The target is the DAC domain of the DNA integrity scanning protein DisA from Clostridium botulinum.

Target sequence: DKELMNILKIMAPGTPLREGLENILRAKTGGLLILGDSDQILKLVDGGFKINSEYSPSYVYELAKMDGSIVLSSDLKKILCANAQLIPDSSIPTFETGTRHRTADRVAKQTGAIVIAISQRRNIITVYKGGIKYVLRDS

Starting antibody Fv (heavy chain H: and light chain L:, each numbered sequentially): VH: QVQLVQSGAEVKKPGASVKVSCKASGYTFTHFDIHWVRQAPGQGLEWMGYIEPGSGNTKYNEKFRGKATMTSDTSASTAYMELSSLRSDDTAVYYCARPKKYEDYLHYWGQGTTVTVSS VL: DIVMTQSPSTLSASVGDRVTITCKASQDIYDDLAWYQQKPGKAPKLLISDADTLESGVPSRFSGSGSGTEFTLTISSLQPDDFATYFCQQIYSEPYTFGQGTKLEIK

Folding the sequences together gives this model.
């Protein structure tokens, strides 16, 4: 419904975000991205490198080769940091397996932000928002 | 510098139990899982499972369910593995290990704890 | 459980040789494979993740390749420090099983 439609719009083929996610699949390193820079989100970010650059699919391709996560501004126009660790409250329940997906689910539940976990090995992009999970396979 | 320091060697009789410790330093203990891996004398490596220290959640290789119990003490930054009802084929070196960020590749290892079970 | 089978079990070689060790998975594990080196009395050391990604501090004479069900570890010019036992491990599906090991010995 409305939440799904909004997510599908920003993930639509041809959007700069979708192109970035597809580039990360090509990088074969996986990925973890959080969309937003509220105080609640920034409190969860540990370490990493400040980037503060204009968003581009080619930049996110290169940054995704590092371990950790990428933080994008709420308007999706800037890459704020890379190589960061997202530290959600571990008491938040999740049914996901694997550290990347457990972290993504918990962060999305805790903050309400859109969090994207990418497993190129299984050709899956998983989008988390507030306990809702959307799995995107091919384009 | 990430470091995992395990408790010393143990010699036990069949039927006893043993609790191996793994003290972590150089990182925030609750941010990473702790895996346990066993190696019987002259044998290969066997993955036993992991514990998520912040939540206490565990995942066991079914081979070791009921034999091993993994716990942690977050205030002491220490993971534990208890082996119950020891048998001679539980004789092995037991390692704790910590993975890389967001992947289960085991980059940091403890020095190992030798457990010997003999009558 | 995914069975990881290494070959050969033992490999004799001389300093300067190029050696390869293979690891076969009983099912498709994509590139979710690690290689470890273990010397006697020591913990394993992670050499390669994701089948072909060399870990920091590992000499460039080590390389990995493969995907799906067949993987190789290659040492391009063997050094004295490389005589050890090598293990592959899959991390595609729990339990995260290891191969049985390949012992690399001095000829």
């Amino acid at each position: 419904d409305k939440e799904l439609m909004n997510i599908l719009k920003i993930m639509a083929p041809g959007t700069p975000l979708r192109e970035g996610l597809e580039n990360i699949l090509r990088a074969k390193t996986g990925g973890l991205l959080i969309l937003g820079d509220s105080d609640q989100i920034l409190k969860l970010v540990d370490g990493g490198f400040k980037i503060n650059s204009e968003y581009s699919p080619s930049y996110v391709y290169e940054l995704a080769k590092m371990d950790g996560s990428i933080v994008l501004s709420s308007d999706l126009k800037k890459i704020l940091c890379a190589n960061a660790q997202l530290i959600p409250d571990s008491s938040i329940p999740t049914f996901e397996t694997g550290t990347r997906h457990r972290t993504a689910d918990r962060v999305a539940k805790q903050t309400g932000a859109i969090v994207i976990a990418i497993s190129q090995r299984r050709n899956i992009i998983t989008v988390y928002k507030g306990g809702i999970k959307y799995v995107l396979r091919d384009s | 510098q990430v470091q995992l320091v395990q408790s010393g060697a143990e010699v036990k009789k069949p039927g006893a139990s043993v609790k191996v410790s793994c003290k972590a330093s150089g990182y925030t203990f609750t941010h990473f899982d702790i895996h346990w891996v066993r190696q019987a004398p002259g044998q290969g490596l066997e993955w036993m499972g992991y514990i998520e220290p912040g939540s206490g959640n565990t995942k066991y290789n079914e081979k070791f369910r009921g034999k091993a119990t993994m716990t942690s003490d977050t205030s002491a930054s220490t993971a534990y593995m208890e082996l119950s009802s020891l048998r001679s084929d539980d004789t092995a070196v037991y390692y704790c290990a910590r993975p890389k960020k967001y992947e289960d590749y085991l980059h940091y290892w403890g020095q190992g704890t030798t457990v010997t079970v003999s009558s | 459980d995914i069975v990881m089978t290494q070959s050969p079990s033992t490999l004799s070689a001389s300093v300067g040789d190029r050696v390869t060790i293979t690891c076969k998975a009983s099912q498709d594990i994509y590139d979710d494979l690690a290689w470890y080196q273990q010397k006697p009395g020591k913990a394993p050391k992670l050499l390669i993740s994701d089948a072909d990604t060399l870990e920091s501090g590992v000499p460039s004479r080590f390389s990995g390749s493969g995907s799906g069900t067949e993987f190789t570890l290659t040492i391009s010019s063997l050094q004295p420090d490389d005589f050890a036992t090598y293990f592959c491990q899959q991390i595609y599906s729990e339990p995260y099983t290891f191969g049985q090991g390949t012992k690399l010995e001095i000829k």

All structures and effects on binding here are computed predictions, not measurements.

## Variant 1: H:T30S

Q: Does H:T30S, in CDR-H1, improve complementarity with the target?

A: No, predicted binding is about the same. Neither threonine nor serine keeps a steady target contact here. The starting design remains the template, the best design so far.

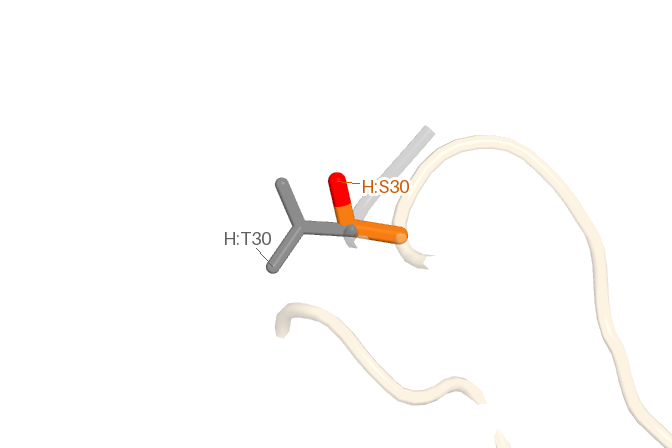
H:T30S, with the old side chain gray and the new orange; target residues, blue in close-ups, are too distant to appear. Only one of the repeated predictions is pictured each time, with dashes for its possible hydrogen bonds; the text counts only contacts that most of the models share.

## Variant 2: H:K101L

Q: Does H:K101L, in CDR-H3, leave binding increased, decreased or unchanged?

A: Greatly increased, in the prediction. Lysine lies against target D67 and hydrogen-bonds to the N83 backbone. Leucine gives up that bond but touches D67, G68 and Q85, suggesting that broader packing outweighs the lost charge. H:K101L joins the template.

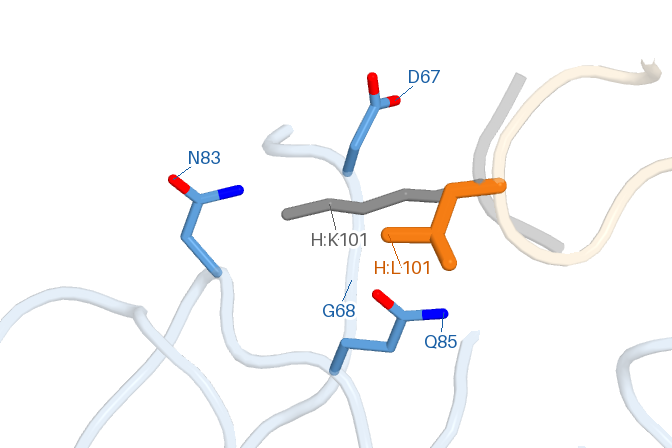
H:K101L with target D67, G68, N83 and Q85.

## Variant 3: L:D31E

Q: Is L:D31E, in CDR-L1, likely to make the binder stickier?

A: Yes, it is predicted to be stickier. Aspartate rests against target R121, while the longer, equally charged glutamate only grazes it, so the contacts do not explain the gain. The change is kept.

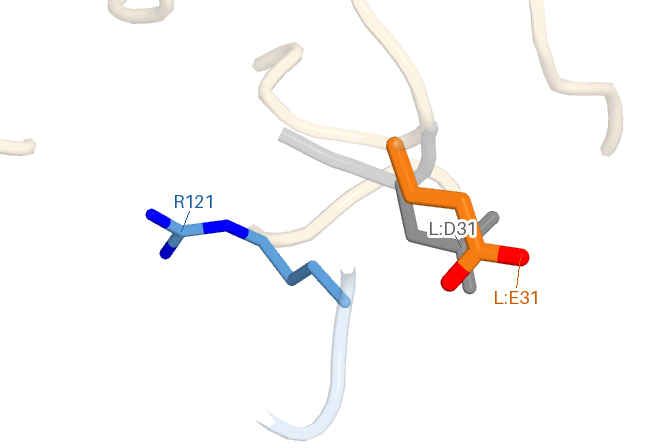
L:D31E with target R121.

## Variant 4: H:H31R

Q: Does H:H31R, in CDR-H1, improve the fit at the interface?

A: No, modelled binding is essentially unchanged. Arginine still touches target Q85 and I87, and trades a backbone hydrogen bond to Q85 for a salt bridge with D46. Gain and loss may cancel, and the template keeps histidine.

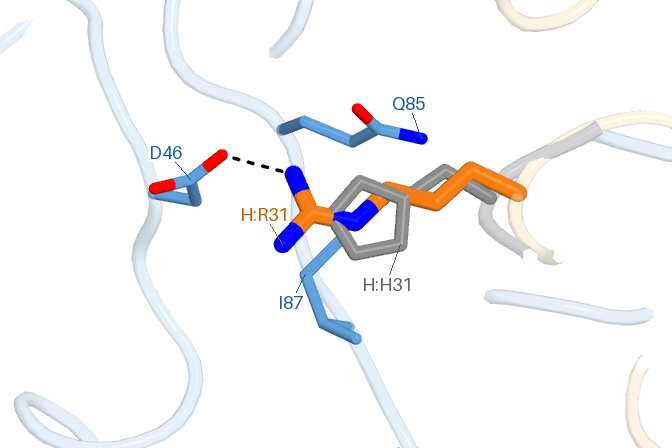
H:H31R with target D46, Q85 and I87.

## Variant 5: H:Y102T and H:D104L

Q: How do H:Y102T and H:D104L, both in CDR-H3, affect binding?

A: Predicted binding falls sharply. The tyrosine nestles among target L32, G68, S69, Q85, R100 and T103 and hydrogen-bonds to the L86 backbone. The aspartate touches target G98 and bonds to the T99 backbone. The variant cannot be placed reliably, so its contacts are unknown and neither change can be singled out. Both are dropped.

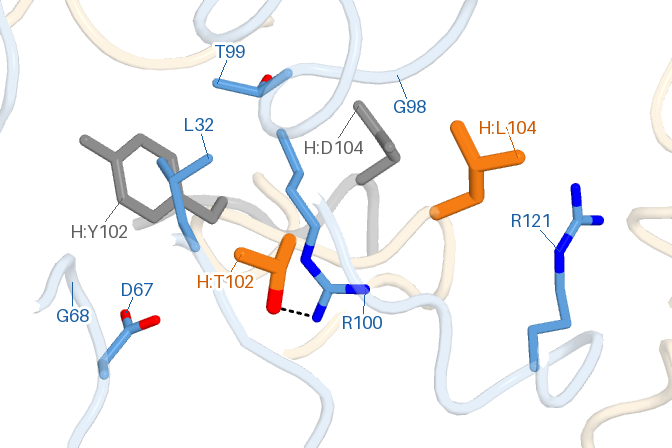
H:Y102T and H:D104L near target L32, G68, G98, T99 and R100.

## Variant 6: H:Y102I and L:I91W

Q: Are H:Y102I and the CDR-L3 change L:I91W likely to make the binder stickier?

A: No, it is expected to be far less sticky. H:I102 still touches target L32 and G68 but loses the tyrosine's other contacts, and the binder shifts, with the CDR-H3 backbone bonding to target D67. Both residues at L:91 merely brush target R121. Lost tyrosine contacts are a plausible cause, though the changes are not separated. Neither is kept.

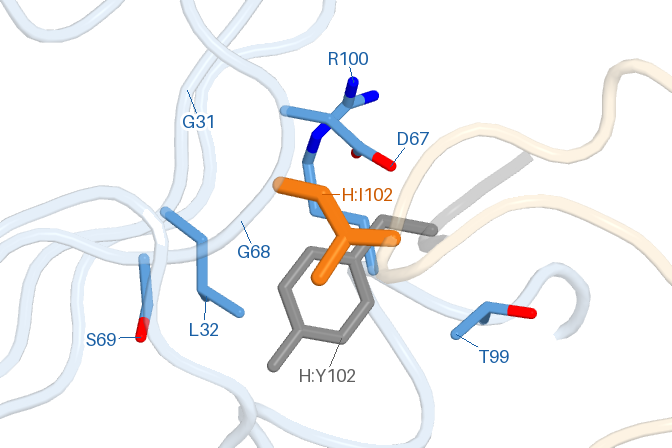
H:Y102I near target L32, D67, G68 and S69.

## Variant 7: H:Y102Q

Q: Does H:Y102Q improve complementarity with the target?

A: No, computed binding stays about level. Glutamine keeps contact with target L32, G68 and R100, and hydrogen-bonds to the backbones of G68 and S69 instead of L86. Its amide may thus compensate for the missing ring. The template retains tyrosine.

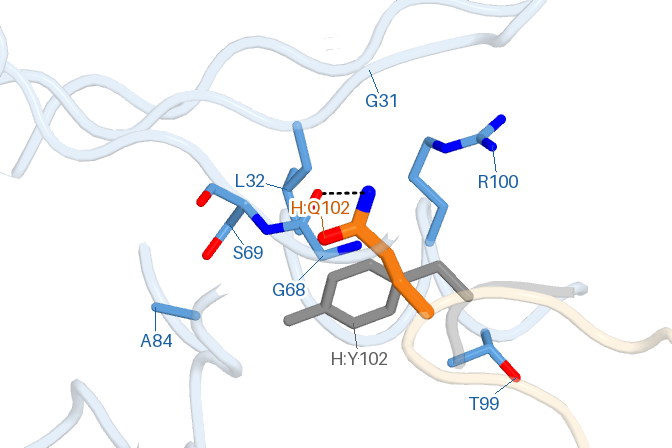
H:Y102Q near target L32, G68, S69 and R100.

## Variant 8: L:E31W and L:D32V

Q: Is binding increased, decreased or unchanged by L:E31W with L:D32V, in CDR-L1?

A: Strongly decreased, as modelled. Where glutamate grazes target R121, tryptophan reaches K28, Q120 and N123. Valine still touches R121 but loses the aspartate's salt bridges to R121 and R122. Removing two acids beside these arginines probably costs more than the new packing returns. The pair is discarded.

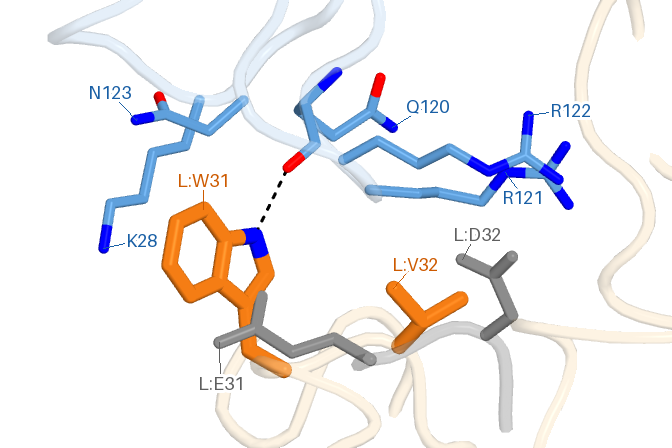
L:E31W and L:D32V with target K28, Q120, R121, R122 and N123.

## Variant 9: L:D32E

Q: Is L:D32E likely to make the binder stickier?

A: No, little change is predicted. Glutamate preserves both salt bridges to target R121 and R122, so either length of acid seems to serve. The template keeps aspartate.

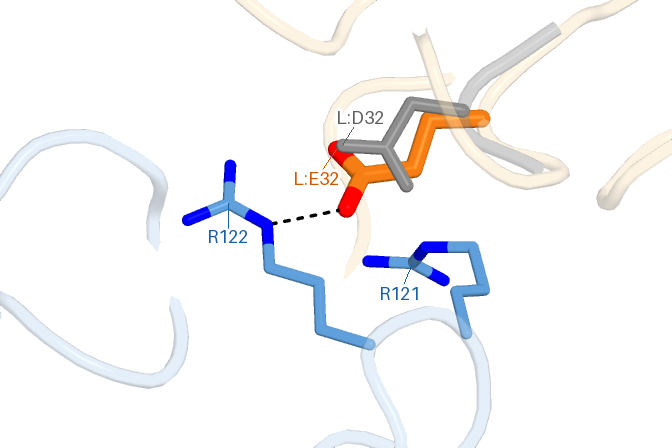
L:D32E with target R121 and R122.

## Variant 10: H:F32Y

Q: Does H:F32Y, in CDR-H1, give a better-matched interface?

A: No, predicted binding is much the same. Either ring only skims target Q85, and the added hydroxyl finds no partner on the target. The change is not kept.

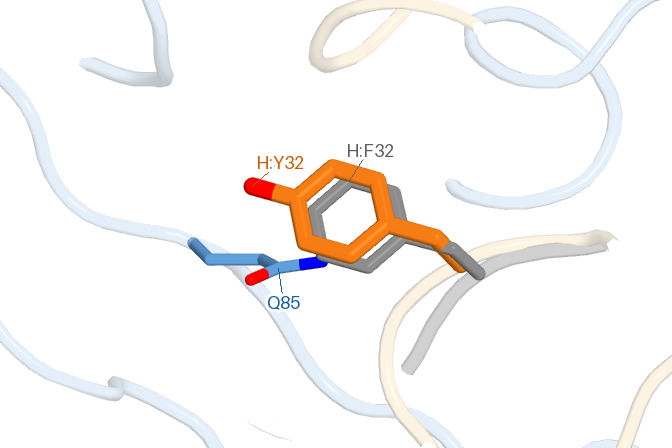
H:F32Y with target Q85.

## Variant 11: H:L101K and H:Y102H

Q: Do H:L101K and H:Y102H together raise binding, lower it or leave it unchanged?

A: It is computed to be roughly unchanged. Lysine keeps leucine's contacts with target G68 and Q85 and adds hydrogen bonds to D67, G68 and N83. Histidine retains much of tyrosine's packing and its bond to the target L86 backbone. Since lysine fares much worse than leucine beside tyrosine, these two positions may depend on each other. The template stands.

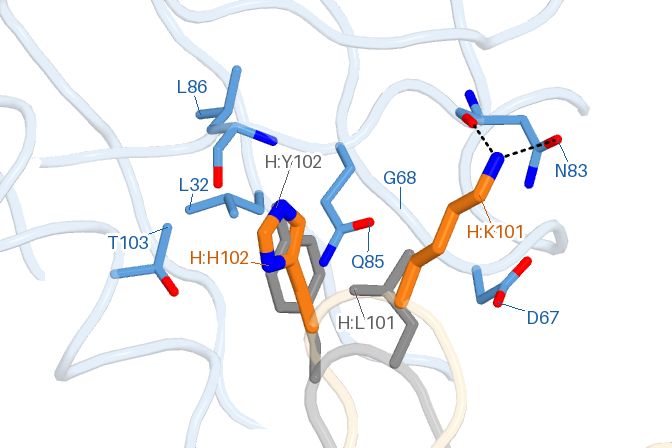
H:L101K and H:Y102H near target D67, G68, N83, Q85 and L86.

## Variant 12: H:H31M

Q: Is H:H31M likely to make the binder stickier?

A: No, it is predicted to be much less sticky. Methionine touches target I87 and P88 but loses both the packing and the backbone hydrogen bond with Q85. Arginine keeps that packing and is tolerated, which suggests this spot suits a polar side chain lying against Q85. Histidine stays.

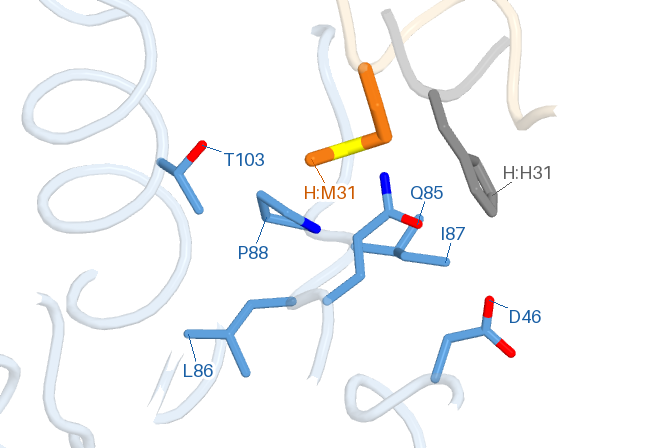
H:H31M near target Q85, I87 and P88.

## Variant 13: H:Y102T

Q: Does H:Y102T alone improve complementarity?

A: No, modelled binding worsens. Threonine touches target G68 and hydrogen-bonds to D67 and R100, but seems too short to replace tyrosine's packing. The loss is milder than in variant 5, implying that H:D104L adds harm there. The change is dropped.

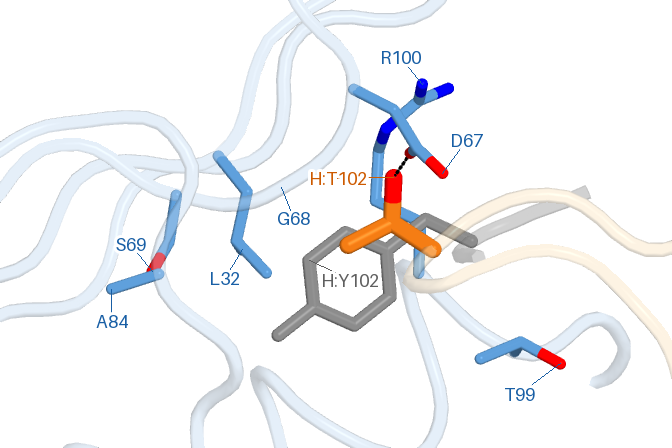
H:Y102T near target L32, D67, G68 and R100.

## Variant 14: H:E52W

Q: What does H:E52W, in CDR-H2, do to binding?

A: Predicted binding is greatly decreased. Glutamate forms salt bridges with target R102 and R106, which a bulky, neutral tryptophan cannot make. That is the likely cause, although the variant's position on the target is too uncertain to read contacts from. Glutamate stays.

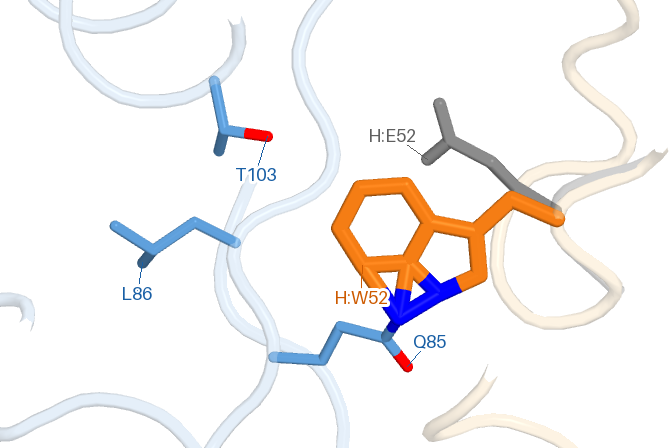
H:E52W, with the old binder laid onto the new pose, beside target Q85, L86 and T103.

## Variant 15: H:G54A and L:S93A

Q: Are H:G54A in CDR-H2 and L:S93A in CDR-L3 likely to make the binder stickier?

A: Yes, slightly stickier in the prediction. Before and after, H:54 only brushes target S90 and L:93 has no lasting contact. Hydrogen bonds appear from H:H31 to target D46 and from the L:Y92 backbone to target R122, so the benefit may be indirect. Neither change can be credited alone, and both join the template.

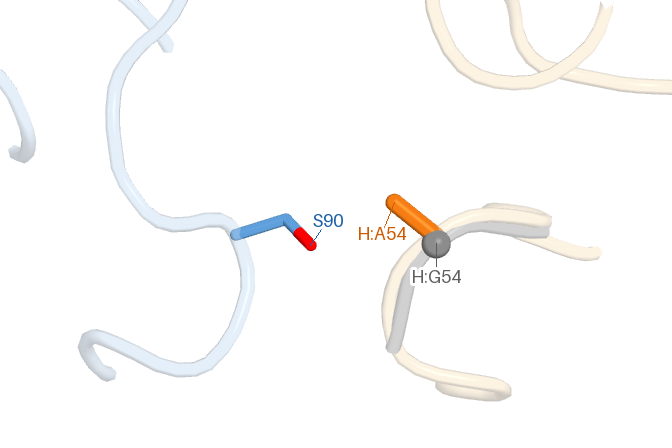
H:G54A with target S90.

## Variant 16: H:Y102Q

Q: Does H:Y102Q improve the fit of the updated template?

A: No, predicted binding worsens. Glutamine again bonds to the backbones of target G68 and S69, but lacks tyrosine's contacts with Q85, L86, T103 and, this time, R100. Given the level result in variant 7, its ability to stand in seems to depend on context. Tyrosine stays.

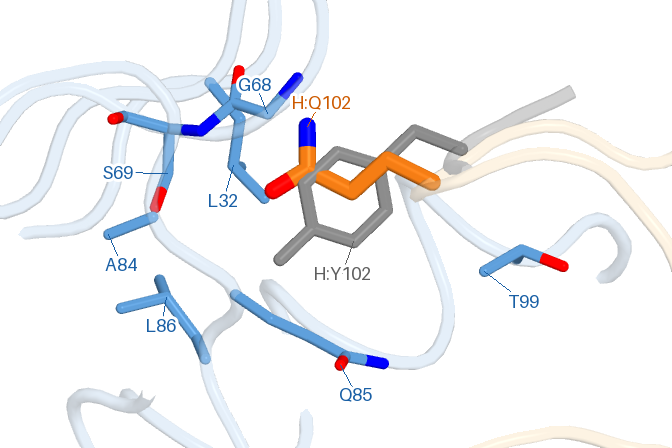
H:Y102Q near target L32, G68, S69, Q85 and L86.

## What the target wants

The best design is variant 15, which carries H:G54A, H:K101L, L:D31E and L:S93A. It is predicted to bind far better than the start, with a confidently modelled interface.

Final sequence: VH: QVQLVQSGAEVKKPGASVKVSCKASGYTFTHFDIHWVRQAPGQGLEWMGYIEPASGNTKYNEKFRGKATMTSDTSASTAYMELSSLRSDDTAVYYCARPKLYEDYLHYWGQGTTVTVSS VL: DIVMTQSPSTLSASVGDRVTITCKASQDIYEDLAWYQQKPGKAPKLLISDADTLESGVPSRFSGSGSGTEFTLTISSLQPDDFATYFCQQIYAEPYTFGQGTKLEIK

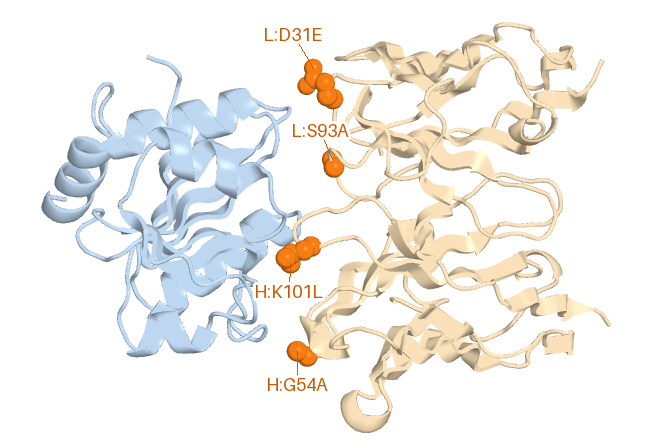
The final complex, with the target pale blue, the binder pale orange and side chains that differ from the start as orange spheres.

The predictions favor a CDR-H3 that packs broadly, with H:L101 against target G68 and Q85, and H:Y102 reaching target L32, R100 and T103 while bonding to the L86 backbone. H:102 appears to need both reach and hydrogen bonding. Histidine holds level when paired with H:K101, and glutamine does so in only one of two templates.

They also favor acids facing the target's arginines: H:D33 at R102, H:E52 at R102 and R106, and L:E31 with either acid at L:32 beside R121 and R122. H:31 suits histidine or arginine against target Q85, and H:D104 seems worth keeping for its bond to the target T99 backbone.

The changes they disfavor are short, branched side chains at H:102, methionine at H:31, and hydrophobic replacements for the interface acids.